Interviewer: What is the target?

Designer: A DUF2384 domain-containing protein from Pseudomonadaceae. The site combines helices and loops, with exposed hydrophobic side chains and the chain's C-terminal tail.

Interviewer: The target sequence is: MHTFVKHISGKYLIELPEQLVRSMHITAGDRLYIWEVTADGMKRIVVTSSPVHPEAPSMSDACHENHYQVQQLENLALTIFSSREMADRWLSNPKGYLNGLSPLEAARGGRMDEVMERLAQLKSGYF

The starting binder, a nanobody numbered sequentially along its chain, is: QVQLQESGGGLVQSGGSLRLSCAASRNIQDIQAVGWYRQAPGNQRELVASIFSGGHTNYVDSVKGRFTISRDIAENTVYLQMNSLNPEDTAVYYCKGAELLDDGIVKYWGKGTQVTVSS

Here is the predicted structure of the unmutated complex.
């Protein structure tokens, strides 16, 4: 999809495609934030619905840190379950208290604390 | 429904030893934690030691070096070896199992066994 820049009454305007408005749930009067982002020698215009800069701690960096934390979760589970297979099964099965996510899905999706709390309760002996 | 049955309690002189047994009605490799707890008259039930199905163990400071938790997987039994007993160890000892299920932690208690340490 694409749009054109229009110059009307001293203003530069772009028309948002209706498809984008529906998918992003944009309503008239909503505030959008516009950023100039340079990556790999290319300038981009990025439009966000929040005031958070698109180059704030990147998803790539978050993925690397999350990978290490997921490994710590897996190691903790191995101290609790009798085999790697049993630990992997528990970590991969959907849980009601995680709204149908598996512990691995929840941990990768930023809910690591909720997953870790369940295991810590068991290890503490005070549950 | 998992059942836990404690045995091995009794009367022992100070400095003596006892071995408690907790027999489970199912494979203890499927029970993620088994713990020994104790309750003296007028007190709350307190943790003594835990063993996890992965083999890791925990002890409270007051029993470290005197008590050893262990298991026999073939017999579906968890043991608590209690050495150098003193009158402060007098209590009802309970076995507790916990399983990590999809809906949380399922817990079950044994009926308890009395340990009395005379001076």
């Amino acid at each position: 999809m694409h749009t054109f820049v229009k110059h009307i009454s001293g203003k530069y305007l772009i028309e948002l495609p209706e498809q984008l408005v529906r998918s992003m749930h944009i309503t008239a009067g909503d505030r959008l934030y516009i950023w100039e982002v340079t990556a790999d020698g290319m300038k981009r215009i990025v439009v966000t619905s929040s005031p958070v800069h698109p180059e704030a701690p990147s998803m790539s960096d978050a993925c690397h840190e999350n990978h290490y934390q997921v490994q710590q979760l897996e190691n903790l589970a191995l101290t609790i379950f009798s085999s790697r297979e049993m630990a992997d099964r528990w970590l991969s099965n959907p849980k009601g208290y995680l709204n149908g996510l598996s512990p691995l899905e929840a941990a990768r999706g930023g809910r690591m604390d909720e997953v870790m709390e369940r295991l810590a309760q068991l290890k503490s002996g005070y549950f | 429904q998992v059942q836990l049955q404690e045995s091995g309690g009794g009367l022992v002189q100070s400095g003596g030893s006892l071995r408690l047994s907790c027999a489970a009605s199912r494979n203890i490799q499927d029970i993620q934690a088994v713990g020994w707890y104790r309750q003296a008259p007028g007190n709350q039930r307190e943790l003594v030691a835990s063993i996890f199905s992965g083999g890791h163990t925990n002890y409270v400071d007051s029993v470290k070096g005197r008590f050893t938790i262990s298991r026999d997987i073939a017999e579906n039994t968890v043991y608590l070896q209690m050495n150098s007993l003193n009158p402060e160890d007098t209590a009802v000892y309970y076995c507790k199992g916990a399983e990590l299920l999809d809906d949380g932690i399922v817990k079950y208690w044994g009926k308890g066994t009395q340990v009395t340490v005379s001076s």

How are substitutions judged?

Designer: Structures and binding effects alike are computational predictions, not measurements. Each trial is compared with the template, the best design so far.

Interviewer: Briefly, how does Ser53 to Ala, in CDR2, change binding?

Designer: It boosts predicted binding and enters the template. The hydroxyl's hydrogen bonds to target Ile80 and Ser82 disappear, but the backbone bond to Ile80 stays, and alanine packs against target Phe81 and Ser82. Binder Gln29 also gains a backbone bond to Ser82. The hydroxyl may not repay the cost of burying it.

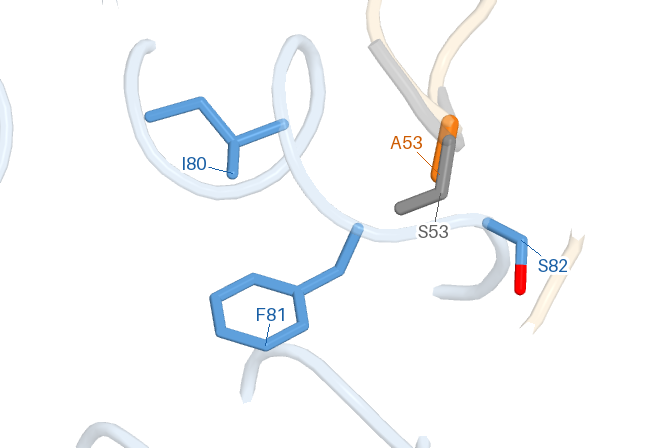
Ser53 to Ala beside target Ile80, Phe81 and Ser82, with the old side chain gray, the new orange and target residues blue. In every panel, a dashed line is a polar contact in that particular model; the text follows the consensus of the predictions, so the two can differ.

Interviewer: With Ala33 to Ile, in CDR1, would binding suffer?

Designer: Yes, it is predicted to suffer. Both residues touch target Leu122, but binder Tyr37 and Gly54 lose hydrogen bonds as contacts shift. The branched side chain may displace the binder.

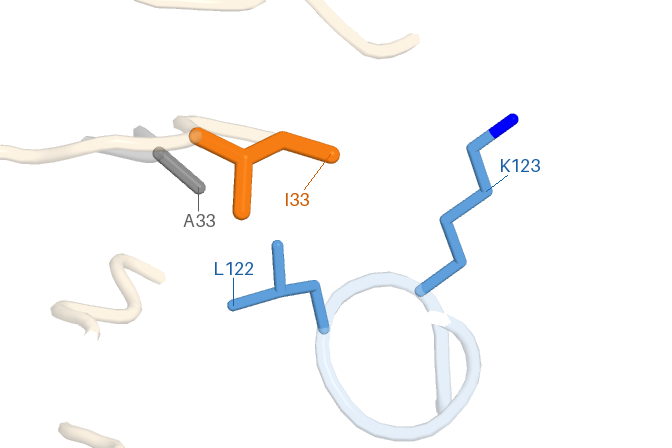
Ala33 to Ile near target Leu122 and Lys123.

Interviewer: Rate Gln29 to Leu, in CDR1, for affinity.

Designer: Positive, by prediction, so it is carried forward. Leucine keeps the backbone bond to target Ser82 and adds packing against it, which plausibly explains the gain.

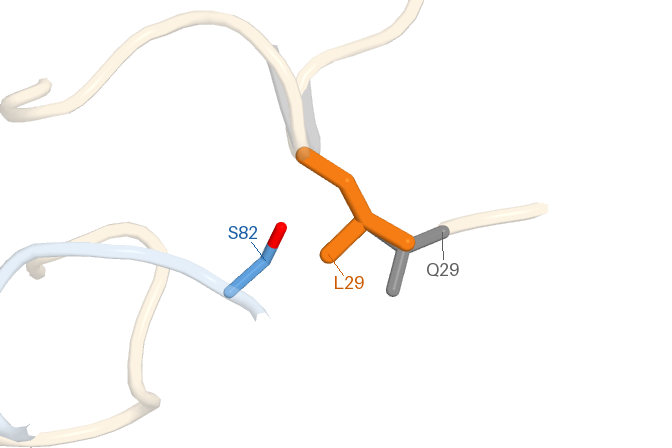
Gln29 to Leu beside target Ser82.

Interviewer: How does Gln32 to Asn, also in CDR1, look?

Designer: Promising: modelled binding improves, and the template takes it. The shorter amide still rests on target Ile80 and Phe81 and now hydrogen-bonds to Ile80's backbone. Several other bonds rearrange, so that one may not be the whole reason.

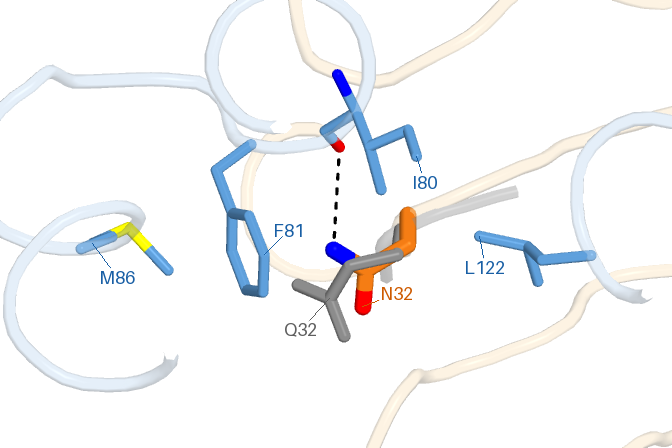
Gln32 to Asn among target Ile80, Phe81, Met86 and Leu122.

Interviewer: What does Ala33 to Ile do on this template?

Designer: It erodes predicted binding. Target Leu122 remains its only partner, while binder Leu47 loses target Tyr126 and binder Tyr37 switches its hydrogen bond from target Gly125 to Ser124. The bulk seems to unsettle the framework's hold on the tail.

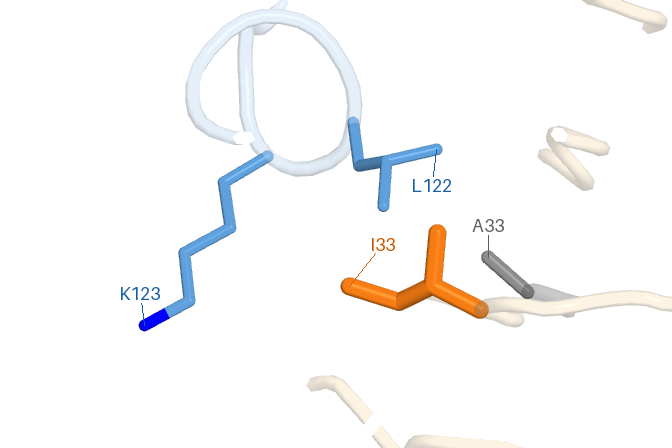
Ala33 to Ile near target Leu122 and Lys123.

Interviewer: Would Gly54 to Phe, in CDR2, hurt binding?

Designer: Yes, predicted binding falls sharply. Glycine makes backbone bonds with target Thr79 and Phe81. Phenylalanine loses both and merely leans on Thr79, which binder His56 no longer reaches. The ring probably prevents the backbones from approaching closely.

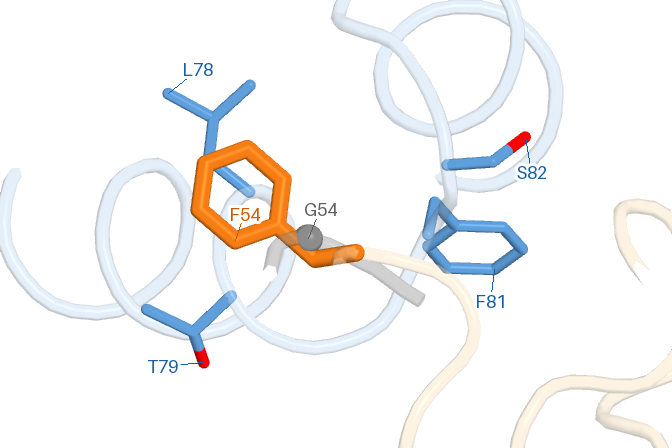
Gly54 to Phe near target Leu78, Thr79, Phe81 and Ser82.

Interviewer: How would you rate Leu100 to Trp, in CDR3?

Designer: Strongly negative, by prediction. Leucine nestles among target Phe81, Trp90 and Arg118, whereas with tryptophan the binder cannot be placed reliably. The indole is probably too large for that pocket.

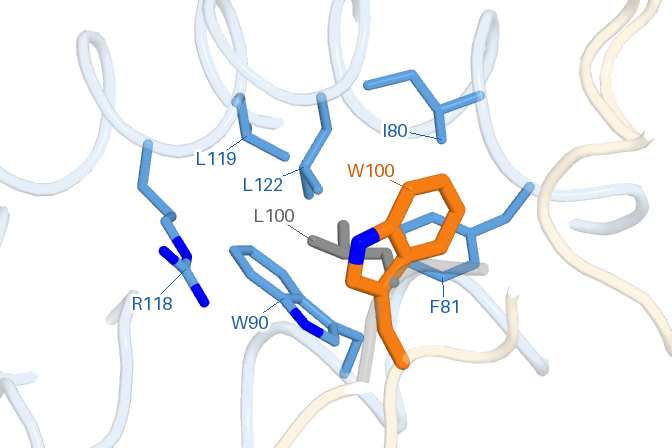
Leu100 to Trp among target Ile80, Phe81, Trp90, Arg118, Leu119 and Leu122.

Interviewer: How does Gly54 to Ala look together with Asp102 to Tyr, in CDR3?

Designer: Promising: computed binding improves, and both join the template. Ala54 packs on target Thr79 and Ile80, exchanging glycine's backbone bonds for one with Ile80. Tyr102 trades a salt bridge with target Lys95 for packing along Pro94, Lys95 and Gly96, plus a backbone bond to that glycine. Binder Leu100 also reaches target Leu119 and Leu122, though binder Asn32 loses its hydrogen bond. Neither substitution can be credited alone.

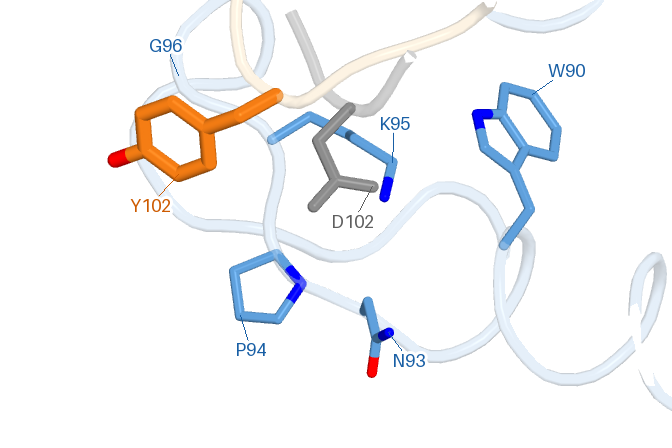
Asp102 to Tyr near target Trp90, Asn93, Pro94, Lys95 and Gly96.

Interviewer: With those in place, what does Ala33 to Ile do?

Designer: It weakens predicted binding. It still touches only target Leu122, and the binder even gains contacts with target Tyr126 and Ile80, so the contacts don't explain the decline.

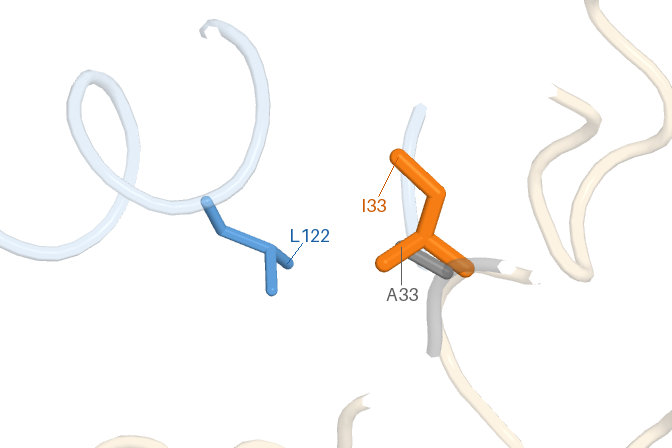
Ala33 to Ile beside target Leu122.

Interviewer: Would binding suffer with Ala53 to Gly?

Designer: No, it is expected to hold about steady, and the template keeps alanine. Packing on target Phe81 and Ser82 goes, but the backbone bond with Ile80 survives. That suggests alanine's earlier advantage owes more to removing the hydroxyl than to its own packing.

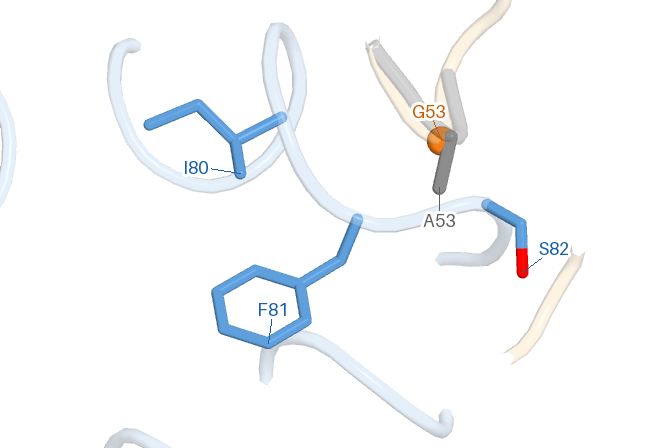
Ala53 to Gly beside target Ile80, Phe81 and Ser82.

Interviewer: Rate Leu29 to Tyr.

Designer: Roughly null for predicted affinity, so leucine stays. Tyrosine loses the backbone bond to target Ser82 but still packs there, suggesting that either side chain can supply the useful contact.

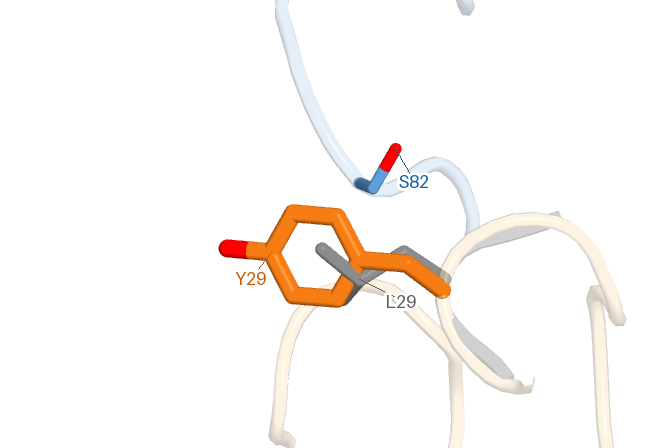
Leu29 to Tyr beside target Ser82.

Interviewer: How does Asn32 to Gly look?

Designer: Poor; modelled binding deteriorates. Asparagine covers target Ile80 and Phe81, while glycine only grazes Ile80 and Leu122. This hydrophobic patch apparently needs a side chain against it.

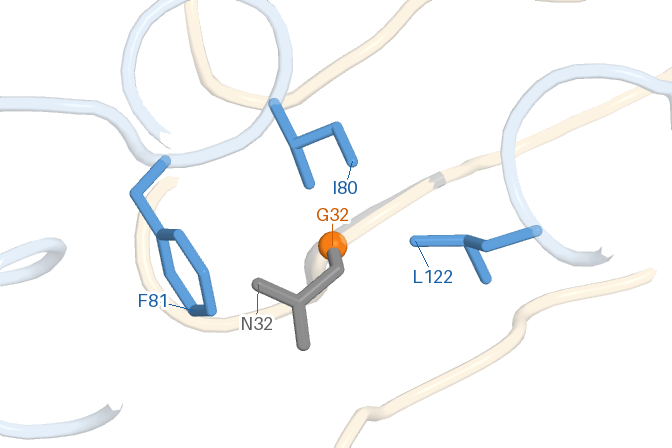
Asn32 to Gly near target Ile80, Phe81 and Leu122.

Interviewer: What does Asn58 to Ile, in CDR2, do to binding?

Designer: It leaves predicted binding about as is, and asparagine stays. Both residues hardly reach target Lys123, so polarity probably matters little here.

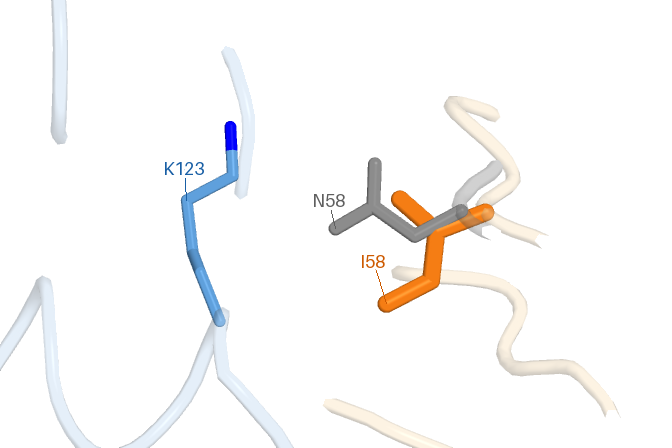
Asn58 to Ile near target Lys123.

Interviewer: Would Tyr102 to Phe cost any binding?

Designer: Yes, by prediction it would. Phenylalanine keeps the packing on target Pro94, Lys95 and Gly96, and the backbone bond too. The hydroxyl seems to matter, but the contacts don't show why.

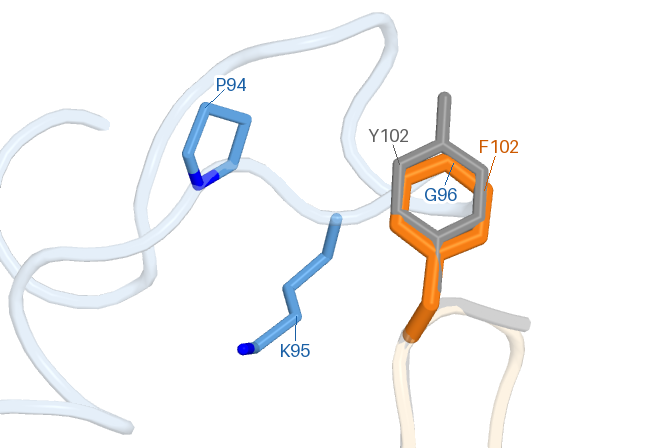
Tyr102 to Phe against target Pro94, Lys95 and Gly96.

Interviewer: Rate His56 to Thr, in CDR2, combined with Leu100 to Phe.

Designer: Strongly negative for computed affinity. Thr56 keeps the contact with target Thr79 and adds a bond to its backbone. Phe100 gains target Ile80 but loses packing on Trp90, Arg118 and Leu119, though its backbone bonds to Trp90. A poorly fitting ring would echo the tryptophan result, but this trial cannot separate the substitutions.

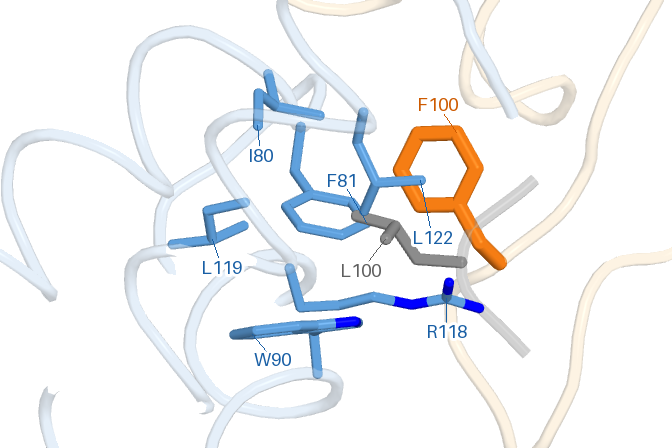
Leu100 to Phe among target Ile80, Phe81, Trp90, Arg118, Leu119 and Leu122.

Interviewer: How does Ile105 to Leu, in CDR3, look?

Designer: Poor, with weaker binding predicted. Isoleucine spans target Arg118, Gln121, Leu122 and Phe127, while leucine retains only Phe127. Branching nearer the backbone seems to fit this helix face better.

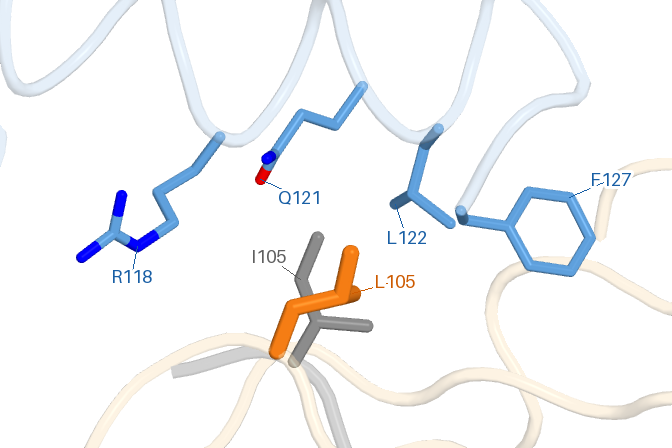
Ile105 to Leu near target Arg118, Gln121, Leu122 and Phe127.

Interviewer: Which design is best overall?

Designer: The one with Gln29 to Leu, Gln32 to Asn, Ser53 to Ala, Gly54 to Ala and Asp102 to Tyr. It is predicted to bind far better than the start, with a confidently modelled interface.

Its sequence is: QVQLQESGGGLVQSGGSLRLSCAASRNILDINAVGWYRQAPGNQRELVASIFAAGHTNYVDSVKGRFTISRDIAENTVYLQMNSLNPEDTAVYYCKGAELLYDGIVKYWGKGTQVTVSS

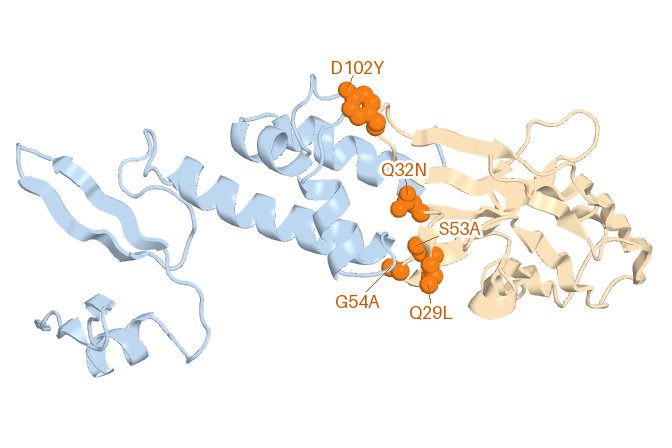
The whole final complex, target pale blue and binder pale orange, with side chains that differ from the start as orange spheres.

Interviewer: What does this target want from a binder?

Designer: The predictions favor aliphatic side chains in CDR3: Leu100 in the pocket around target Phe81, Trp90 and Leu119, and Ile105 between the neighboring helix and Phe127. They prefer tyrosine to phenylalanine at binder position 102, against the target's Pro94 loop. Binder Tyr37, Lys96, Ala98 and Lys107 hold the target's tail, though none is varied here.

Along target Thr79 to Ser82, they favor small residues at binder positions 53 and 54 that allow backbone pairing, asparagine at 32, and leucine or tyrosine at 29. Position 33 does better with alanine, while 58 appears tolerant. They argue against isoleucine at 33, glycine at 32, leucine at 105, and bulky rings at 54 or 100.